User: The target is a HIT domain-containing protein from Verrucomicrobiae: METFKLNERLEKGGIDFGCHGICRMLLKNNSHFLWFILVPEIDPSITEIHQLSEAQYDSINHSTRFVAGFLSDRFSPEKINVGNIGNVIRQMHIHVIGRISSDPAWPSVVWACSEKQPYSEVRIAEIKSLYSAYSGENNL

The starting binder is a nanobody: QVQLVETGGGLVQPGGSLRLSCTASGFSLSKYVATWYRQAPGKQRELVAVITAKDRFKNYTDSVRGRFTISRDNTKNMVYLQMNSLKPEDTAVYYCNVFYSDSWGQGTQVTVSS

Co-folded model of the target and the binder:
């Protein structure tokens, strides 16, 4: 692990959901959005998708698909948004967001929205309960 | 405006049963994850049971698994909590809520005492 260290801003701004494949899974601590961030636990010099090995690329895409499935199956969002940006935080991270038309950024992108509200502990417990059951049931 | 009303609480002996009801107004419960929570005196509010909208998946906190059942009735816009084999440790005010709502009802008191 000497080559991987989770970015402090991602760590501070997220709630740890453990790992899926090679990705650390974080829930962005903004209750306006059902917003997961996948952080590949790889060499920190790898910051762009074309730098990934084939195995890393496949693993990351599998985890992205898995989280999108979780959001769709458990929360019935109107849309799933997926993005890999990195303009501010260079460490590779993939956004996977369940969207509803009443959210404060609709129809725009969430990462440009200034509306913030932390998740309550009971909401975190709710999401974790659903995720724990989903990952145990659908470990594909 | 989101409004949630909990009913069905009361005083019951250990081993007894109660059925709590959650009635929503101003929106449709059927579109959202619905959750029962409880808060005992001097404690933080905690998750009890959750039910999803799309596939009606259900999950429970470990201390109530096998004893409590969450369900919904979309035609009546209601969510229920059937509580069996009640224990003194289940004494609390019970609240329902839906995902994305910051509005709470007054809850319904459940007291399990001999």
């Amino acid at each position: 692990m000497e080559t991987f260290k989770l970015n402090e801003r991602l760590e501070k701004g997220g709630i740890d959901f453990g790992c899926h494949g090679i990705c650390r899974m974080l829930l962005k601590n903004n209750s306006h959005f059902l917003w997961f961030i996948l952080v590949p636990e790889i060499d920190p010099s790898i910051t762009e998708i074309h730098q990934l090995s084939e195995a890393q690329y496949d693993s990351i895409n599998h985890s992205t698909r898995f989280v999108a499935g979780f959001l769709s199956d458990r929360f019935s969002p109107e849309k799933i948004n997926v993005g890999n940006i990195g303009n501010v935080i260079r460490q590779m991270h993939i956004h996977v967001i369940g969207r509803i038309s009443s959210d404060p950024a609709w129809p725009s992108v969430v990462w440009a929205c200034s509306e913030k509200q932390p998740y309550s502990e009971v909401r975190i417990a709710e999401i974790k309960s659903l995720y724990s059951a989903y990952s145990g049931e659908n470990n594909l | 405006q989101v409004q949630l009303v909990e009913t069905g609480g009361g005083l019951v002996q250990p081993g007894g049963s109660l059925r709590l009801s959650c009635t929503a107004s101003g929106f449709s419960l059927s579109k959202y994850v619905a959750t029962w929570y409880r808060q005992a005196p001097g404690k933080q509010r905690e998750l009890v049971a959750v039910i999803t909208a799309k596939d009606r998946f259900k999950n429970y906190t470990d201390s109530v698994r096998g004893r409590f059942t969450i369900s919904r009735d979309n035609t009546k816009n209601m969510v229920y909590l059937q509580m069996n084999s009640l224990k003194p440790e289940d004494t609390a005010v019970y609240y329902c809520n839906v995902f994305y709502s910051d509005s709470w009802g007054q809850g319904t008191q459940v007291t399990v005492s001999s």

How does it sit on the target?

Model: All structures and binding effects here, however plausible, are predictions and not measurements. Numbering runs sequentially along each chain, without an antibody scheme.

In CDR3, binder Phe99 rests against target Leu34, Phe75, Arg123 and Ile127, while binder Tyr100 meets target Ile100. In CDR1, binder Val33 touches target Phe75 and Leu130. In CDR2, binder Phe57 covers target Arg74, Leu130 and Ala133. The binder's framework contributes too, with Tyr37 hydrogen-bonding to target Arg123 and Glu126. This design is our first template, meaning the best so far.

User: Is binding lower or higher after p.Thr52Asp, p.Tyr100Leu and p.Asp102Tyr?

Model: Much lower, by prediction. In the template, binder Thr52 leans on target Arg74, binder Tyr100 on target Ile100, and binder Asp102 grazes target Gln117. The mutant has no reliable placement, so its contacts are unknown and no single substitution can be blamed.

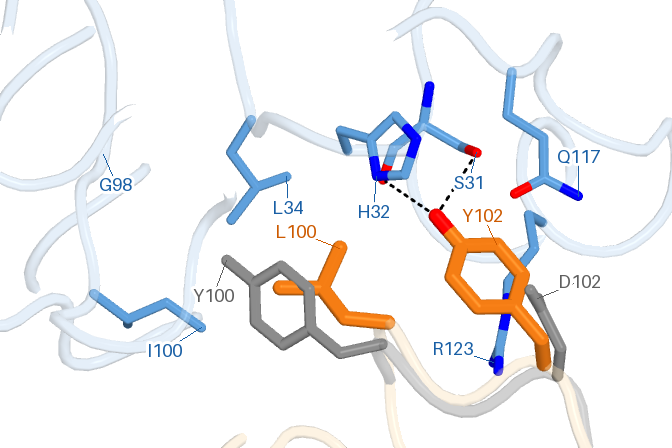
Substitutions p.Tyr100Leu and p.Asp102Tyr, with old side chains gray, new ones orange, and target residues including Ile100 and Gln117 blue. These views use one predicted model apiece and draw its polar contacts as dashes; the text goes by what most predictions agree on, which may be fewer bonds.

User: Describe the change in predicted affinity from p.Val33Gly, p.Thr52Trp and p.Asp55Ser.

Model: Predicted affinity falls sharply, and the pose becomes uncertain. Glycine removes the side chain that meets target Phe75 and Leu130. In CDR2, serine cannot keep binder Asp55's salt bridge to target Arg74, and tryptophan adds bulk beside that arginine. Any of these could contribute.

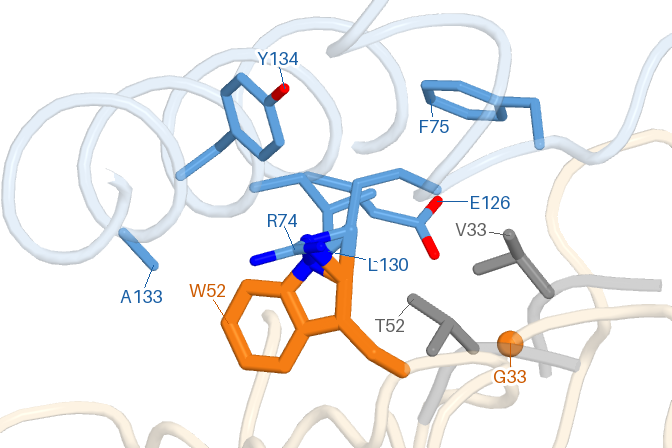
Substitutions p.Thr52Trp and p.Val33Gly with target Arg74, Phe75 and Leu130.

User: Is the p.Ser101Asn mutant predicted to bind more strongly?

Model: Yes, it is predicted to, and it becomes the template. Both serine and asparagine at this CDR3 position hydrogen-bond to target Arg123 through their backbone, so the contacts do not explain the gain.

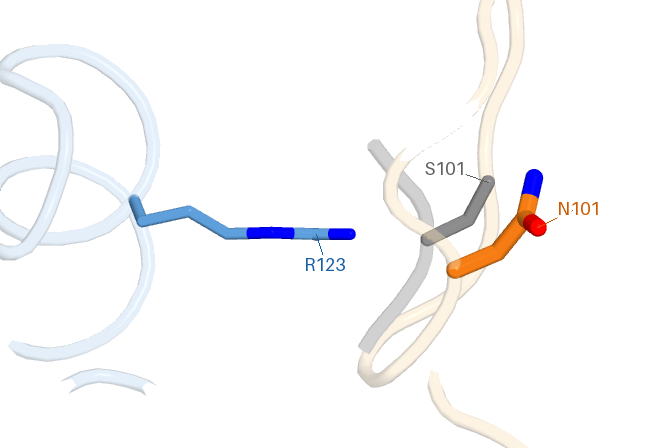
Substitution p.Ser101Asn beside target Arg123.

User: If we make p.Val33Leu, p.Phe99Ile and p.Tyr100Ile, do we lose affinity?

Model: Yes, computed affinity drops steeply, and no dependable pose emerges. The mutant gives up both CDR3 rings that lie on target Leu34, Phe75, Ile127 and Ile100. Isoleucine is hydrophobic but may not cover the same surface, although the three effects cannot be separated here.

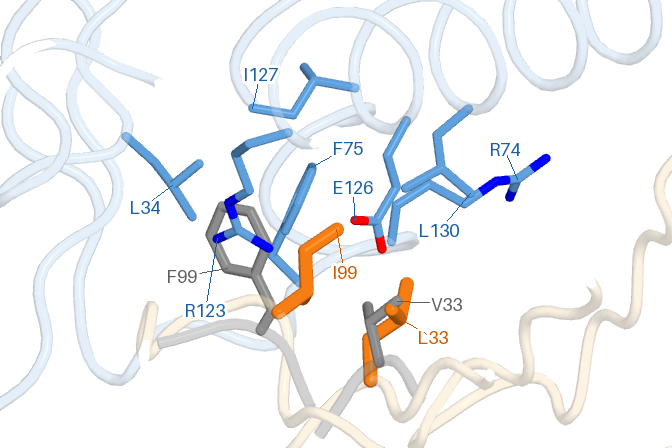
Substitutions p.Phe99Ile and p.Val33Leu with target Leu34, Phe75, Ile127 and Leu130.

User: Assess whether p.Lys31Arg damages binding.

Model: It doesn't; predicted binding is about the same. Either side chain at this CDR1 position only brushes target Phe75 and Ser76, and both are positive, which probably explains the indifference. The template keeps lysine.

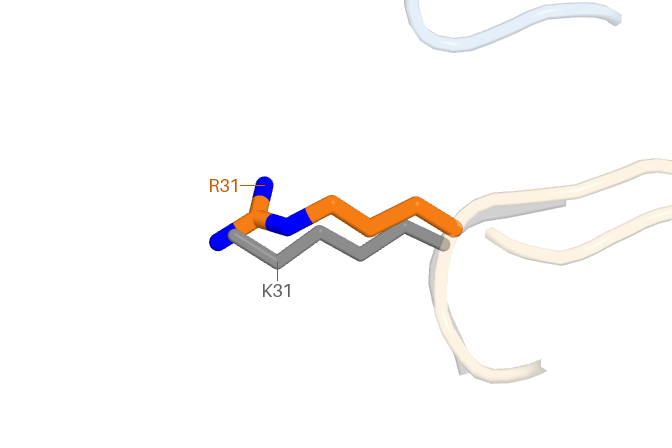
Substitution p.Lys31Arg, with no target residue near enough to draw.

User: Is binding lower or higher after p.Val33Leu, p.Arg56Asn and p.Asp102Asn?

Model: Higher, as modelled, and all three enter the template. Binder Leu33 reaches target Phe75, Glu126 and Leu130, where valine in the preceding template meets only Phe75. In CDR2, binder Asn56 hydrogen-bonds to target Asp73, whereas arginine has no consistent partner. Binder Asn102 turns a glancing contact with target Gln117 into a hydrogen bond.

Elsewhere, binder Thr35 gains packing against target Glu126, binder Arg45 leaves target Val122, and binder Asn59 loses its bond to the backbone of target Ser129. Fuller packing and the new bonds plausibly outweigh these losses, but the credit belongs to the set.

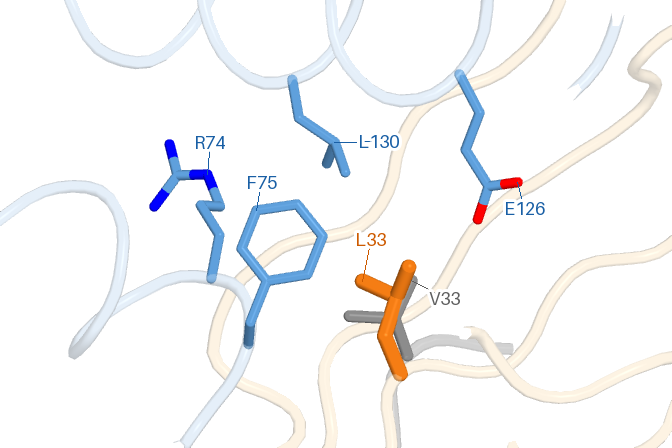
Substitution p.Val33Leu with target Phe75, Glu126 and Leu130.

User: Describe what p.Leu29Ile, p.Tyr32Phe and p.Asp55Ala do to predicted affinity.

Model: Predicted affinity rises, making this mutant the template. In CDR1, binder Phe32 just reaches target Ile100, where tyrosine has no lasting contact. Binder positions 29 and 55 have no stable partner before or after, since the starting salt bridge from Asp55 is already absent. Binder Asn59 also loses its remaining hydrogen bond to target Ser129. These contacts offer no clear reason for the improvement.

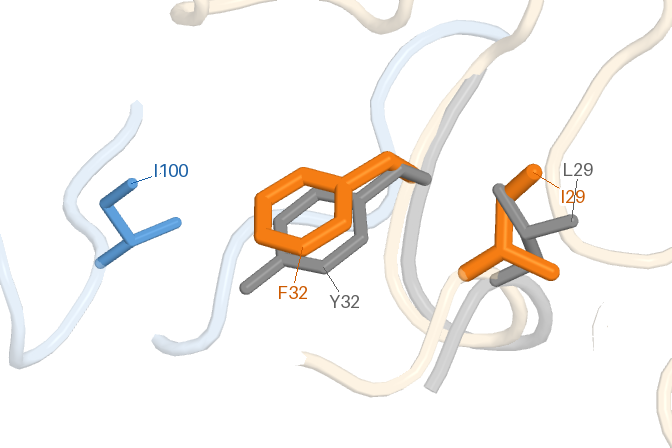
Substitutions p.Tyr32Phe and p.Leu29Ile with target Ile100.

User: Is the mutant with p.Val98Ile, p.Asn101Thr and p.Asn102Tyr predicted to bind more strongly?

Model: No, it is predicted to bind far more weakly. Target Arg123 loses hydrogen bonds to binder Tyr37 and the backbone at binder position 98, though it keeps the one at 101 and gains one from binder Asn97. Binder Tyr102 lies against target Gln117 instead of hydrogen-bonding to it, and bonds to the backbone of target Ser31. Binder Asn59 regains target Ser129. The new bonds apparently cannot offset the disturbance around the arginine.

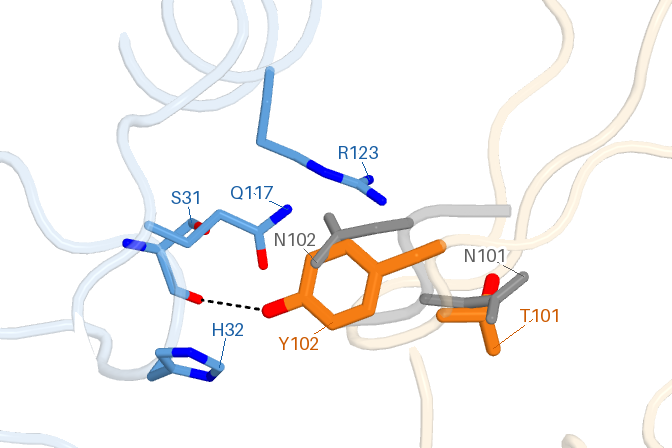
Substitutions p.Asn102Tyr and p.Asn101Thr with target Ser31, Gln117 and Arg123.

User: If we make p.Lys54Leu, p.Val98Tyr and p.Asn102Leu, do we lose affinity?

Model: Yes, expected affinity falls. Binder position 98 again loses its backbone bond to target Arg123, suggesting that its side chain influences how the loop sits. Binder Leu102 touches target Gln117 but lacks an amide to bond with it, and binder position 54, in CDR2, loses a faint contact with target Ser76. The missing hydrogen bonds are plausible causes, though neither is isolated.

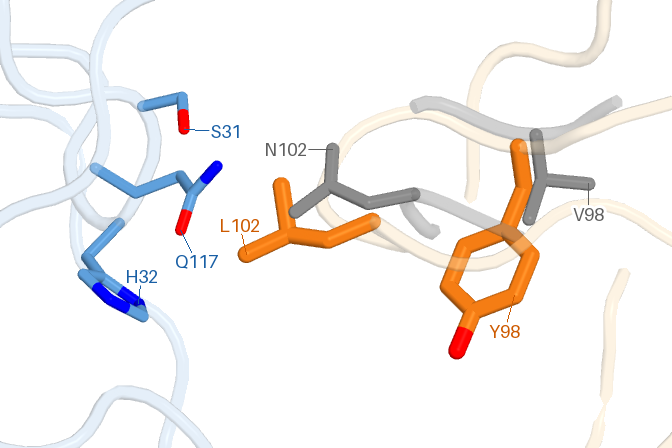
Substitutions p.Asn102Leu and p.Val98Tyr with target Ser31, His32 and Gln117.

User: Assess whether p.Tyr100Lys damages binding.

Model: It does; predicted binding suffers badly. The binder's tyrosine rests on target Ile100, while lysine merely skims target Ser102 and Arg123. A flexible, charged chain seems a poor replacement for a ring against this nonpolar residue.

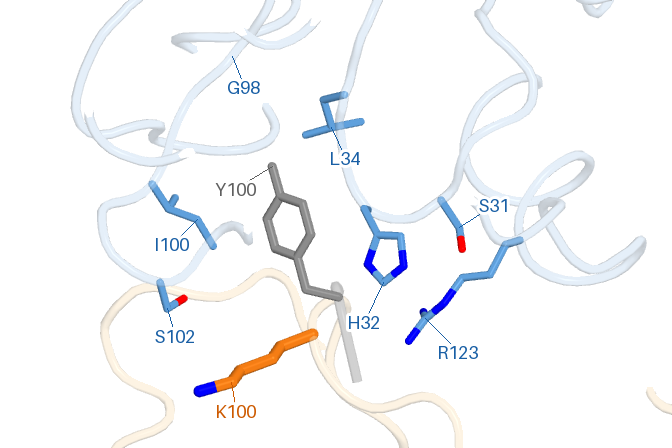
Substitution p.Tyr100Lys with target Ile100, Ser102 and Arg123.

User: Is binding lower or higher after p.Phe99Asn?

Model: Far lower in the prediction, with no trustworthy pose. Binder Phe99 sits among target Leu34, Phe75, Arg123 and Ile127, and a small polar amide presumably cannot fill that largely hydrophobic site. Here the loss traces to one position.

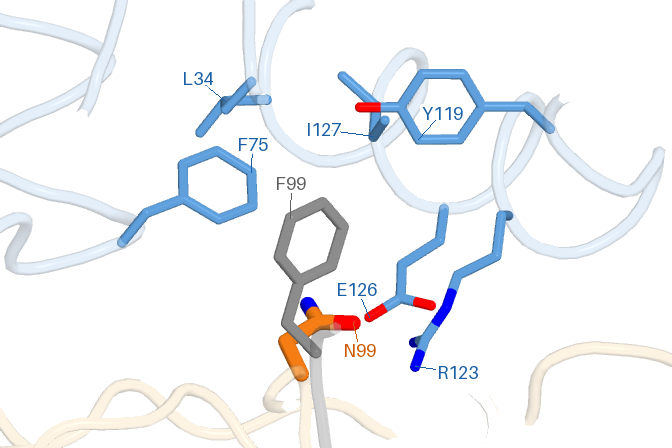
Substitution p.Phe99Asn, overlaid on the template's pose, with target Leu34, Phe75, Arg123 and Ile127.

User: Describe the change in predicted affinity from p.Ala53Gln, p.Phe57His and p.Phe99Glu.

Model: Predicted affinity falls greatly, and the mutant cannot be placed with confidence. Binder Ala53 only grazes target Ser76, but both phenylalanines make broad contacts. Glutamate would put a charge among target Leu34, Phe75 and Ile127, and histidine a more polar ring against target Leu130 and Ala133. Either could be costly.

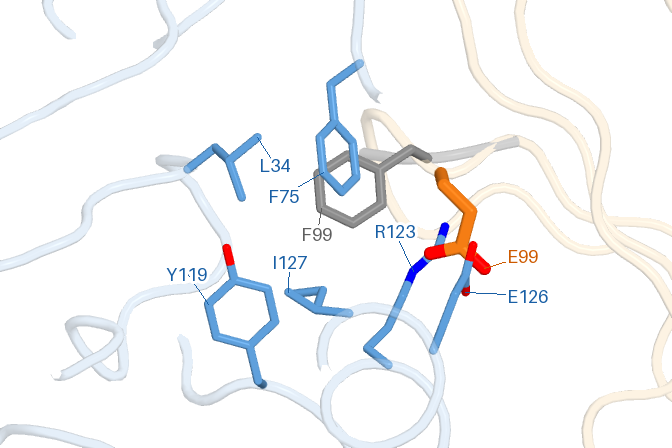
Substitution p.Phe99Glu, overlaid on the template's pose, with target Leu34, Phe75 and Ile127.

User: Is the p.Phe57Lys mutant predicted to bind more strongly?

Model: No, its modelled binding is much weaker and its pose unresolved. The ring spanning target Arg74, Leu130 and Ala133 is gone, and lysine's positive charge may also be repelled by that arginine.

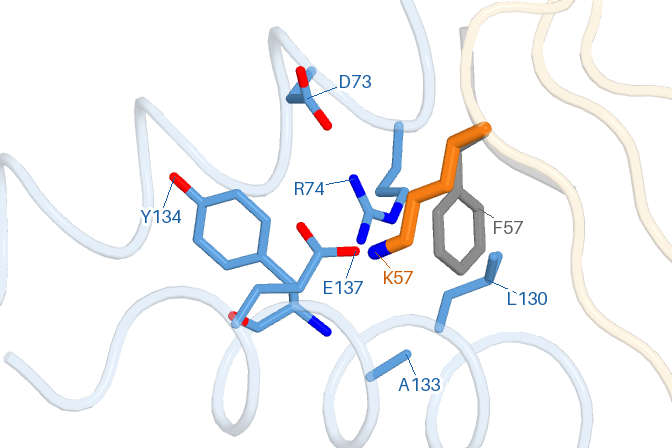
Substitution p.Phe57Lys, overlaid on the template's pose, with target Arg74, Leu130 and Ala133.

User: If we make p.Phe32Trp, p.Leu33Lys and p.Phe99Val, do we lose affinity?

Model: Yes, predicted affinity falls a long way, leaving no credible pose. Lysine would bring charge to target Phe75 and Leu130, valine probably underfills binder Phe99's site, and tryptophan enlarges a residue at the edge of target Ile100. Their separate costs are unknown.

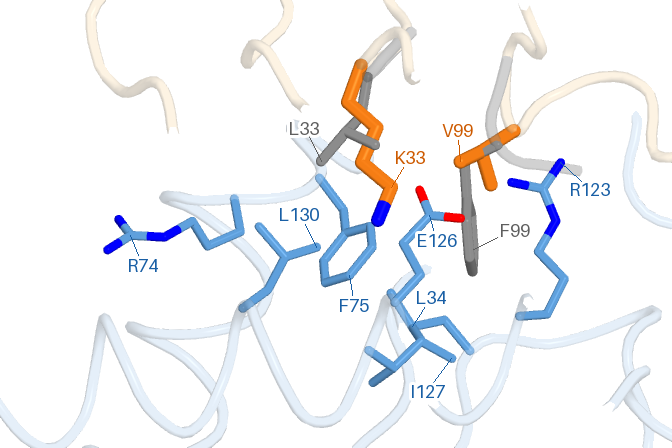
Substitutions p.Phe99Val and p.Leu33Lys, overlaid on the template's pose, with target Phe75, Ile127 and Leu130.

User: Assess whether p.Phe32Lys, p.Leu33Met and p.Tyr100Arg damage binding.

Model: They do; computed binding suffers severely, and the new contacts are uncertain. Two rings near target Ile100 become positive side chains, which may repeat the problem with p.Tyr100Lys. Methionine's effect against target Phe75 and Leu130 cannot be separated out.

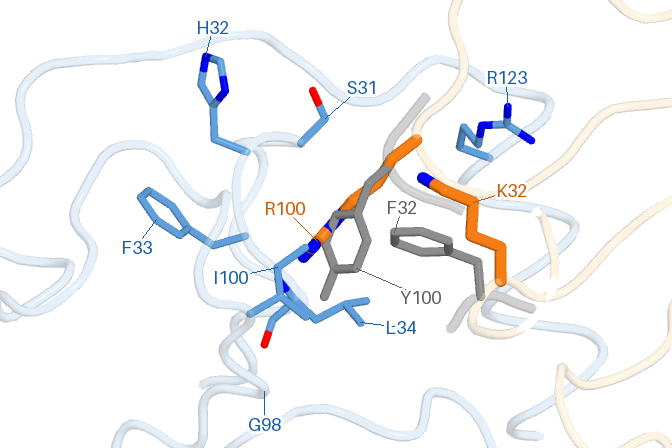
Substitutions p.Tyr100Arg and p.Phe32Lys with target Leu34, Ile100 and Arg123.

User: Which design is best overall, and what does this target want?

Model: The best carries p.Leu29Ile, p.Tyr32Phe, p.Val33Leu, p.Asp55Ala, p.Arg56Asn, p.Ser101Asn and p.Asp102Asn. It has a confidently modelled interface and is predicted to bind far better than the start: QVQLVETGGGLVQPGGSLRLSCTASGFSISKFLATWYRQAPGKQRELVAVITAKANFKNYTDSVRGRFTISRDNTKNMVYLQMNSLKPEDTAVYYCNVFYNNSWGQGTQVTVSS

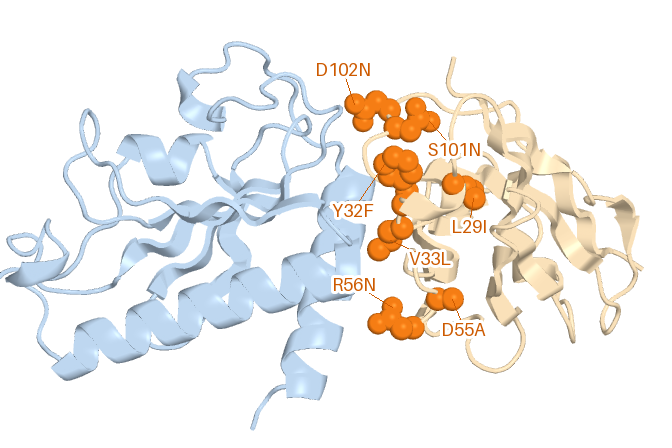
The whole final complex, with the target pale blue, the binder pale orange and side chains that differ from the start as orange spheres.

The predictions favor aromatic rings at binder positions 57, 99 and 100, covering the target's nonpolar surface around Leu130, Phe75 and Ile100 respectively. Single substitutions support each. Leucine at binder position 33 and hydrogen-bonding asparagines at 56 and 102 are favored as a group, and Asn101 on its own.

They also favor preserving the hydrogen bonds to the target helix bearing Arg123 and Glu126, made by binder Thr35, Tyr37 and the backbones of Val98 and Asn101. They argue against replacing the three rings with charged or small polar residues and, less certainly, against glycine or lysine at binder position 33 and larger side chains at 98.